# Antibody contacts on a helical face of a Vitreoscilla LprI-like protein

The site posed a problem of mixed chemistry: its helices presented aliphatic and aromatic side chains among acidic and basic ones, so a binder had to cover nonpolar surface while accommodating nearby charges. The target was a lysozyme inhibitor LprI-like N-terminal domain-containing protein from Vitreoscilla, and the binder was an antibody Fv. All structures were modelled, and every gain, loss or preservation of binding was computed rather than measured.

Target sequence: MKFTSVWFIGALMTISAVAYTQPTYDPECYAKAQYAQDAQRCNQIRHQHFDRILNQSYQALLKKQSKTGQKSLRQIQRAWLQERDDVCHELVAKAVVSAGQIGDACFADWTEERALTMRVWLQKNKRF

Starting Fv: VH: EVQLQQSGAELVKPGASVKLSCTASGFDFDIHFAHWVKQRPEQGLEWIGRIIPGYGYTKYDPKFQGKATITADTSSNSAYLQLSSLTSEDTAVYYCSRSKPRRGLDYWGQGTLVTVSA VL: DIQMTQSPSSLSASLGGKVTITCKASQDIYSFLAWYQHKPGKGPRLLIHYASRLQPGIPSRFSGSGSGRDYSFSISNLEPEDIATYYCLQLWSLPTFGGGTKLEIK

In silico complex, binder last:
């Protein structure tokens, strides 16, 4: 599974150091937001956070599957990634203004929901 | 398949408290938002608050702070709404609903009538 | 706190006709808006989310549009079962409903 968002963020700090610290997601981020840019930053941080959790939970769940189950789980996850991308890119394409805000919110929402779903499947030892 | 089954009608006295239940089936309760919505005949729909059952995180409309308490029990797939210090203005139908983030409240319970009467 | 101003509060229309309902938000809600149908004795029914995306199973005679703070909902080819109260709901921040629109068919 590919979560390309981490790489675009990591490359932003190429001048200063080899490593950078990823922002920590604060559930109260939105309560502190006053402007659209603040909420957009909350969505970007939330997307990064749950993208990492999704990837970790997905890999753990794969290790618990038979070879046939792994094939099924990979197919299901690829279909989900395609659906997320199709929906969120359509919203961005329809946007007259604020496309970045809309896109960041959409990707964060979908990725969080999926990460939580994958965690529940892992906790329940779901077989695929 | 997806069902939200709410507890029965309540007739209660002013000043008391009441606890309503909503039992989910046919979906992953822990990871969906569980919402409560108030409907008075002449006032339309009012969002009360929500919980994320697997995490216990709640949010409330400010108008219901101190009035409403939302809890969940993941072992019974149930969400609860407690209303305290009841007055006649709390007489309403209360709905539970579920959602995914920002995608709308897509499935609803049948509603629970609470009547506050002396 | 985002206020939703829904118009009109009631309307009457003929079978086969078309109606349009509007919601105006007190601030930009970035198309995070849903439309609901509510009939007495039943829970509300989600018709549209993301301002314009029809829920599965909802007839295409229901439509939504808008952006920013201004959103519209339309029903074409009105049928008797469309008698209901309709609500918008913003989902950008803490959810808030519009005041509702009662639709009657004459």
């Amino acid at each position: 599974m590919k979560f390309t968002s981490v790489w675009f963020i990591g490359a932003l700090m190429t001048i200063s150091a080899v490593a950078y610290t990823q922002p920590t997601y604060d559930p109260e981020c939105y309560a502190k937001a006053q402007y659209a840019q603040d909420a957009q930053r909350c969505n970007q941080i939330r997307h990064q956070h749950f993208d990492r959790i999704l990837n970790q939970s997905y890999q753990a769940l794969l290790k618990k599957q038979s070879k046939t189950g792994q094939k099924s789980l990979r197919q299901i996850q690829r279909a989900w990634l395609q659906e997320r991308d199709d929906v969120c890119h359509e919203l961005v394409a329809k946007a007259v203004v604020s496309a970045g805000q809309i896109g960041d919110a959409c990707f964060a929402d979908w990725t969080e929901e999926r990460a939580l779903t994958m965690r529940v499947w892992l906790q329940k030892n779901k077989r695929f | 398949e997806v069902q939200l089954q709410q507890s029965g009608a309540e007739l209660v006295k002013p000043g008391a408290s009441v606890k309503l239940s909503c039992t989910a089936s046919g979906f992953d309760f822990d990871i969906h938002f569980a919402h409560w919505v108030k409907q008075r005949p002449e006032q339309g729909l009012e969002w009360i608050g929500r919980i994320i059952p697997g995490y216990g995180y709640t949010k409330y409309d400010p108008k219901f702070q101190g009035k409403a308490t939302i809890t969940a029990d993941t072992s019974s797939n149930s969400a609860y709404l407690q209303l305290s210090s009841l007055t006649s203005e709390d007489t309403a139908v209360y709905y539970c609903s579920r959602s995914k983030p920002r995608r709308g409240l897509d499935y609803w319970g049948q509603g629970t009538l609470v009547t506050v009467s002396a | 706190d985002i206020q939703m101003t829904q118009s009109p509060s009631s309307l009457s229309a003929s079978l086969g006709g078309k109606v349009t309902i509007t919601c105006k938000a007190s601030q930009d809600i970035y198309s995070f808006l849903a439309w609901y149908q509510h009939k007495p004795g039943k829970g509300p029914r989600l018709l549209i989310h993301y301002a314009s995306r029809l829920q599965p199973g909802i007839p295409s005679r229901f439509s939504g549009s808008g952006s920013g703070r201004d959103y519209s909902f339309s029903i074409s080819n009105l049928e008797p079962e469309d008698i209901a109260t309709y609500y918008c709901l913003q989902l950008w921040s803490l959810p808030t409903f519009g005041g509702g629109t009662k639709l009657e068919i004459k």

Numbering is sequential along each chain, not by an antibody scheme. HC and LC mark the binder's heavy and light chains, and unprefixed residues belong to the target. Each variant was built on and compared with the template, the best design up to that point.

## CDR-H2 and the light-chain loops

Variant 1 changed HC isoleucine 52 to phenylalanine, LC isoleucine 29 to valine and LC leucine 94 to proline. None of the original residues touched the target consistently. The predicted verdict was improvement, and this variant became the template. HC Phe52 lay against Leu116 and Val120, while the LC positions still made no lasting contact. The ring plausibly reached nonpolar surface that isoleucine had missed, although its contribution was not isolated.

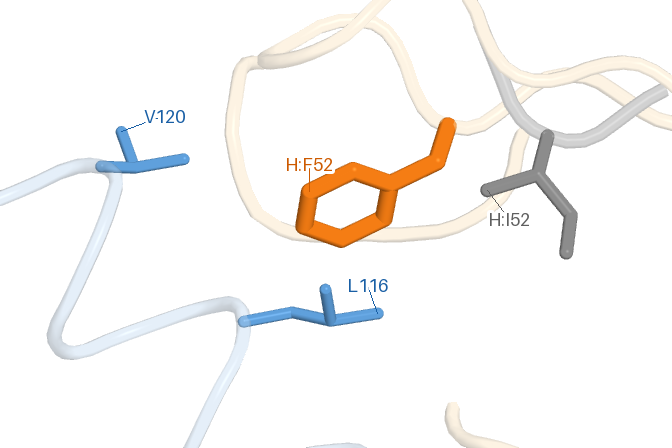
HC isoleucine 52 to phenylalanine beside Leu116 and Val120, with the old side chain gray, the new one orange and target residues blue. Here and below, any dashes link polar atoms that lie close in one sampled model; only those that persist from model to model count as bonds in the text.

Variant 2 changed HC phenylalanine 52 to methionine, LC tyrosine 30 to threonine and LC tyrosine 50 to tryptophan. HC Phe52 had covered Leu116 and Val120, and LC Tyr30 had met Ser98, Gln101 and Ile102. LC Tyr50 had touched Val87 and Leu91 and hydrogen-bonded to Trp110. Predicted binding went down sharply. The pose shifted: HC Met52 kept the same partners, LC Thr30 moved to Leu91, Ala95 and Ile102, and LC Trp50 lost steady contact. Replacing both tyrosines may have unseated the light chain.

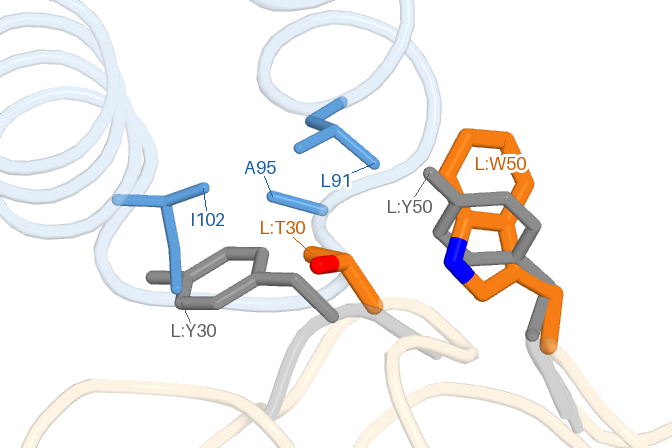
LC tyrosine 30 to threonine and LC tyrosine 50 to tryptophan with Leu91, Ala95 and Ile102, the old binder superposed on the new pose.

## CDR-H3 and the surrounding loops

Variant 3 changed HC phenylalanine 52 to leucine, HC lysine 100 to glutamate and HC arginine 102 to glycine. Besides the ring's contacts with Leu116 and Val120, the template had salt bridges from HC Lys100 to Glu113 and from HC Arg102 to Asp109. The combination hurt predicted binding severely, and no reliable complex was obtained. Glutamate near Glu113 could have turned attraction into repulsion, and glycine could have loosened the loop.

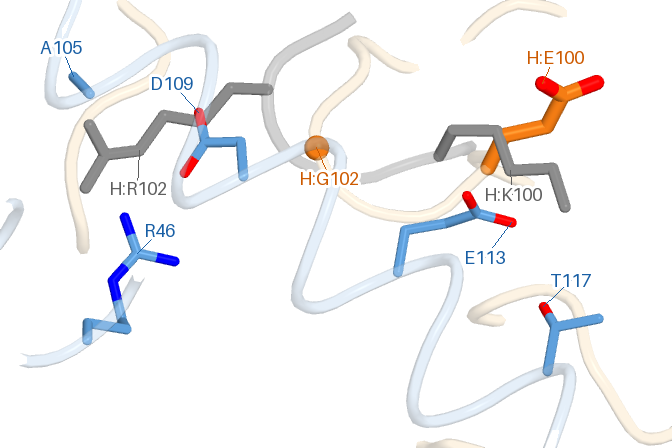
HC arginine 102 to glycine and HC lysine 100 to glutamate near Arg46, Asp109 and Glu113, the variant superposed on the earlier pose.

Variant 4 changed HC isoleucine 31 to tryptophan, HC arginine 103 to methionine and LC phenylalanine 32 to arginine. HC Ile31 had rested on Thr117 and Val120, HC Arg103 had touched Trp110 and paired with Glu113, and LC Phe32 had covered Ala105. The computed verdict was strong impairment, with the binder's placement uncertain. Added bulk, a lost salt bridge and a charge over nonpolar surface were all possible causes.

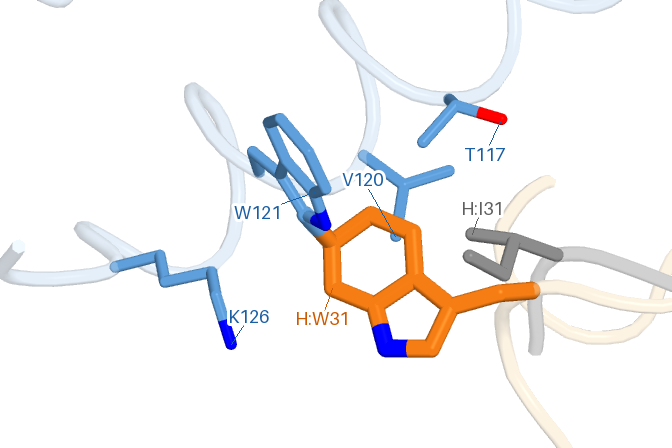
HC isoleucine 31 to tryptophan with Thr117, Val120, Trp121 and Lys126.

Variant 5 changed HC arginine 102 to serine, LC glutamine 55 to glutamate and LC serine 93 to threonine. HC Arg102 had paired with Asp109 but also lay near the like charge of Arg46, and neither LC residue had a regular partner. Modelled binding went up, and all three mutations entered the template. HC Ser102 touched Trp110, while the mutated LC residues remained without steady contacts. HC Phe33 gained Glu113 and Leu116, and HC Arg103 released Trp110 and Glu113. A small neutral residue may have relieved repulsion and allowed closer packing, though the mutations were not separated.

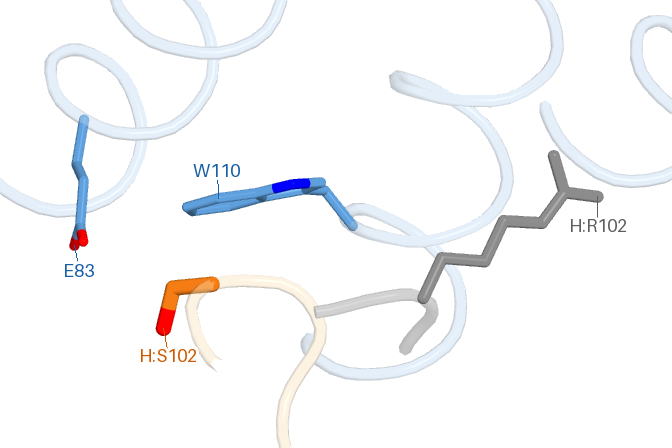
HC arginine 102 to serine with Glu83 and Trp110, the old binder superposed on the new pose.

Variant 6 changed HC isoleucine 31 to tyrosine, HC tyrosine 57 to phenylalanine and HC lysine 100 to proline. The originals had engaged Thr117 and Val120, Leu116, and Glu113, respectively. These mutations greatly weakened predicted binding. HC Tyr31 added Trp121 and HC Phe57 added Phe50, but HC Pro100 only grazed Glu113, and LC Tyr50 lost Val87 and its hydrogen bond to Trp110. The missing salt bridge or a constrained loop may have outweighed the added packing.

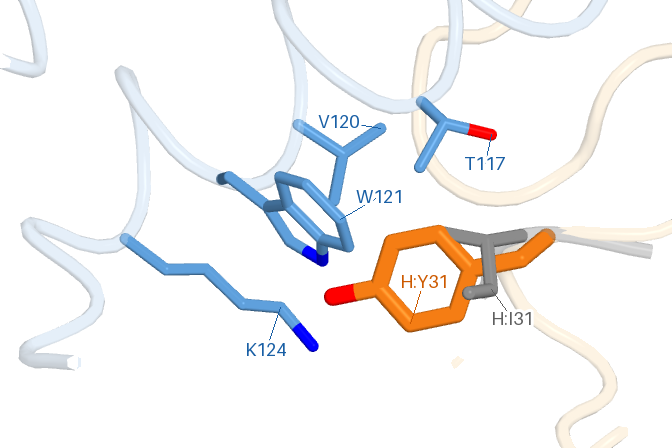
HC isoleucine 31 to tyrosine with Thr117, Val120, Trp121 and Lys124.

Variant 7 changed HC isoleucine 31 to valine, HC phenylalanine 52 to asparagine and LC phenylalanine 32 to aspartate. The HC pair had together covered Leu116, Thr117 and Val120, and LC Phe32 had met Ala105 and Cys106. The prediction was marked impairment, and no dependable binding mode emerged. Exchanging both rings for small polar groups probably removed nonpolar packing from both chains at once.

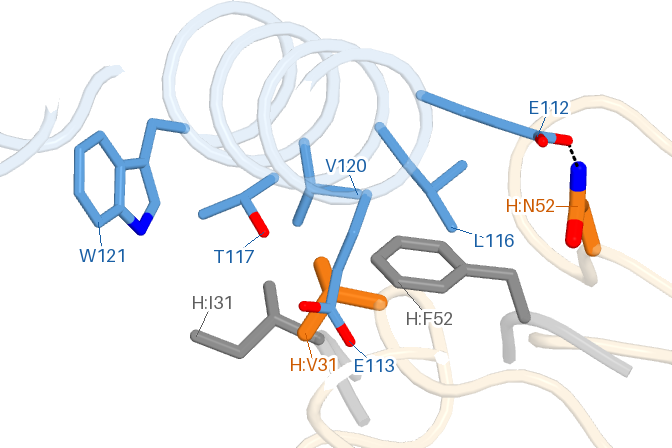
HC isoleucine 31 to valine and HC phenylalanine 52 to asparagine with Glu113, Leu116, Thr117 and Val120.

Variant 8 changed only HC serine 99, which had no persistent target contact, to arginine. Computed binding fell steeply. HC Arg99 formed a salt bridge with Asp109, while HC Phe33 lost Glu113 and LC Tyr50 lost Val87 and Trp110. The contacts did not fully explain so large a drop, but the long side chain may have crowded the base of the loop.

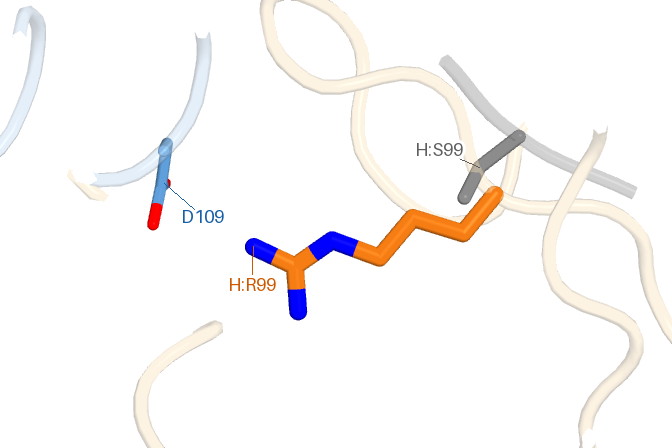
HC serine 99 to arginine beside Asp109.

## CDR-L3

Variant 9 changed LC tryptophan 92, which had touched Gln101 and Ala105, to tyrosine. This helped predicted binding, and the mutation was carried forward. LC Tyr92 sat against Ala39 and Ala105. HC Ser102 traded packing on Trp110 for a hydrogen bond to it, HC Pro101 gained Asp109 and HC Phe52 gained Glu113, although LC Tyr30 lost Ile102 and LC Phe32 lost Cys106. The smaller ring seemingly fitted the alanine surface better and let the heavy chain settle.

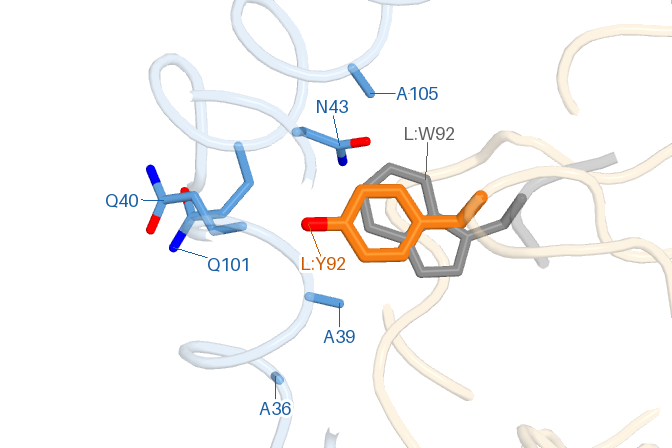
LC tryptophan 92 to tyrosine with Ala39, Gln40, Asn43, Gln101 and Ala105.

## Contacts along the Leu91, Gln101 and Glu113 surfaces

Variant 10 changed HC arginine 50 to glutamine, HC phenylalanine 52 to isoleucine and LC tyrosine 50 to tryptophan. HC Arg50 had paired with Glu112 near Arg46, HC Phe52 had spanned Glu113, Leu116, Thr117 and Val120, and LC Tyr50 had touched Leu91. The modelled verdict was essentially no change, and the template was retained. HC Gln50 disengaged, HC Ile52 kept only Leu116, and LC Trp50 met Leu91 and Ile102. HC Lys59 took over the bridge to Glu112, so gains may have offset losses.

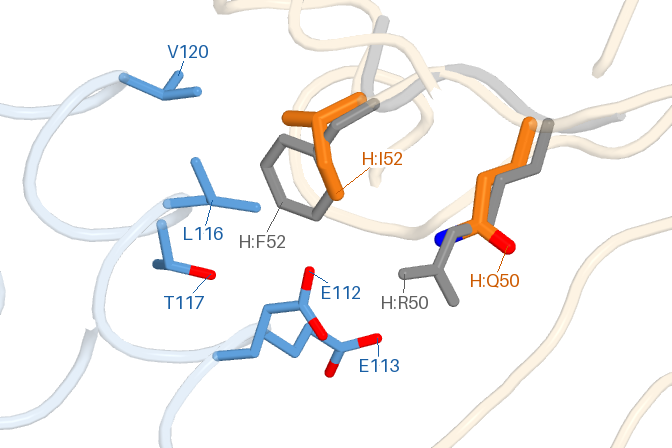
HC phenylalanine 52 to isoleucine and HC arginine 50 to glutamine with Glu112, Glu113, Leu116 and Val120.

Variant 11 changed HC histidine 32, which had only brushed Glu113, to arginine. Predicted binding stayed about flat, and the mutation was not adopted. HC Arg32 formed a salt bridge with Glu113, whose benefit was perhaps cancelled by the cost of stripping water from both charges.

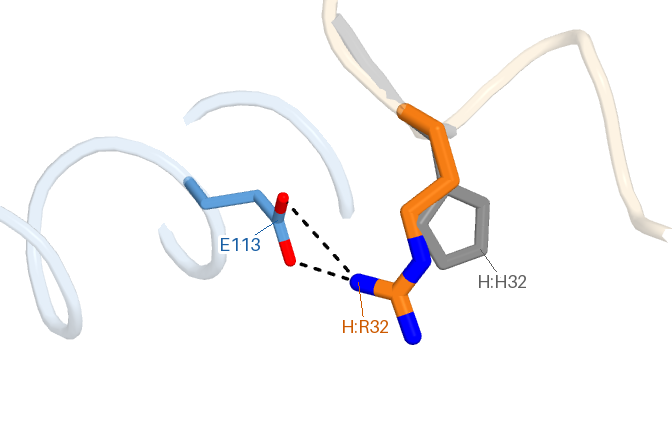
HC histidine 32 to arginine beside Glu113.

Variant 12 changed LC tyrosine 30, which had lain against Ser98 and Gln101, to serine. This made little difference to computed binding and was not kept. LC Ser30 hydrogen-bonded to Gln101 and LC Asp28 to Ser98, suggesting that polar contacts could replace the ring at this polar patch.

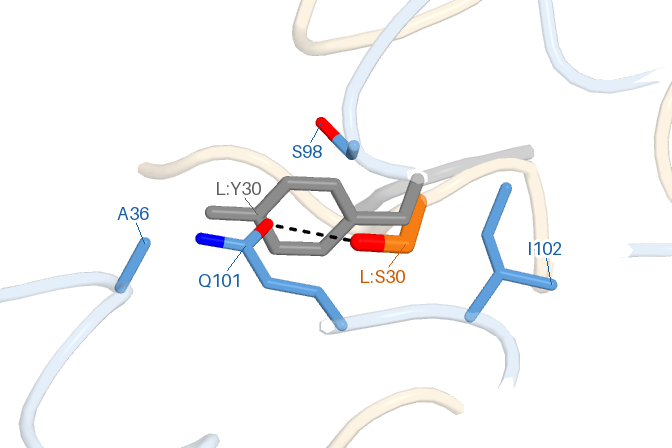
LC tyrosine 30 to serine with Ala36, Ser98, Gln101 and Ile102.

Variant 13 changed HC phenylalanine 52 to isoleucine, HC proline 101 to glutamine and LC arginine 53 to isoleucine. HC Phe52 had reached from Glu113 to Val120, HC Pro101 had met Asp109, Trp110 and Glu113, and LC Arg53 had paired with Glu90 near Lys94. The predicted verdict was severe impairment. HC Gln101 hydrogen-bonded to Glu113, but HC Ser102 lost its bond to Trp110, HC Ile52 retained only Leu116, and LC Ile53 merely skimmed Lys94. Since HC Ile52 had been tolerated in variant 10, losing proline's rigidity or the Glu90 bridge seemed the likelier cause.

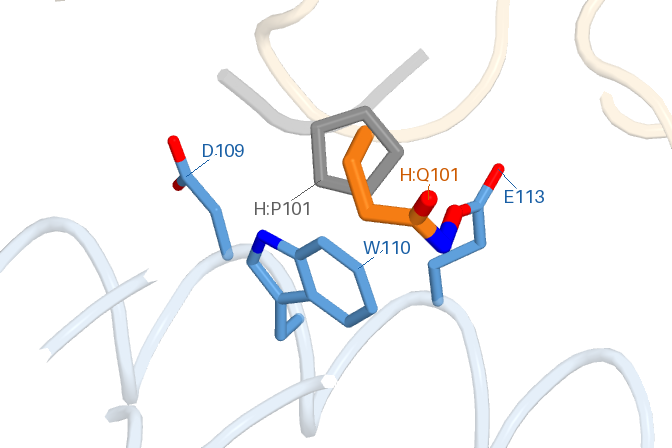
HC proline 101 to glutamine with Asp109, Trp110 and Glu113.

Variant 14 changed LC tyrosine 50, which had touched Leu91, to glutamate. Modelled binding stayed roughly level, so the template stood. LC Glu50 still contacted Leu91, presumably through its methylene groups, suggesting that this template did not need a ring there.

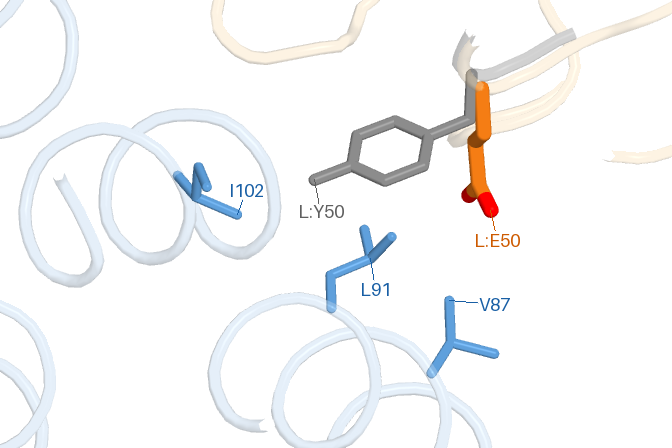
LC tyrosine 50 to glutamate with Val87, Leu91 and Ile102.

## The resulting interface

Variant 9 was the best design overall, with a confidently modelled interface and predicted binding far better than that of the starting Fv. It carried Phe52 and Ser102 in the HC, and Val29, Glu55, Tyr92, Thr93 and Pro94 in the LC. In this model, LC Thr93 and LC Pro94 both rested on the target's Tyr30.

Final Fv: VH: EVQLQQSGAELVKPGASVKLSCTASGFDFDIHFAHWVKQRPEQGLEWIGRIFPGYGYTKYDPKFQGKATITADTSSNSAYLQLSSLTSEDTAVYYCSRSKPSRGLDYWGQGTLVTVSA VL: DIQMTQSPSSLSASLGGKVTITCKASQDVYSFLAWYQHKPGKGPRLLIHYASRLEPGIPSRFSGSGSGRDYSFSISNLEPEDIATYYCLQLYTPPTFGGGTKLEIK

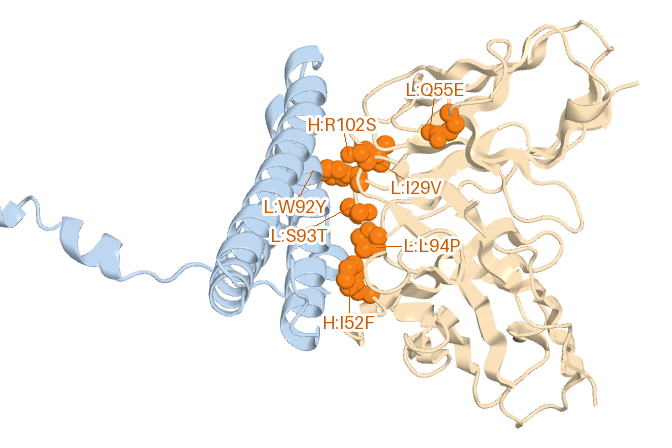
The final complex, with the target pale blue, the binder pale orange and side chains that differ from the start as orange spheres.

The predictions favored nonpolar cover over Leu116, Thr117 and Val120, supplied by HC Ile31 and HC Phe52 and flanked by HC Phe33, HC Tyr55 and HC Tyr57. Near Trp110, they favored compact residues, namely HC Pro101 and HC Ser102. Around Ala105, they favored LC Phe32 and tyrosine over tryptophan at LC 92. The best design also kept LC Arg53 opposite Glu90, whereas LC 30 tolerated serine and LC 50 tolerated glutamate.

The clearest mutation to avoid was arginine at HC 99, and new salt bridges to Asp109 or Glu113 brought no predicted gain. Charge at LC 32 and replacement of HC Ile31, HC Lys100, HC Pro101 or LC Arg53 also appeared unfavorable, although each was tested only alongside other mutations.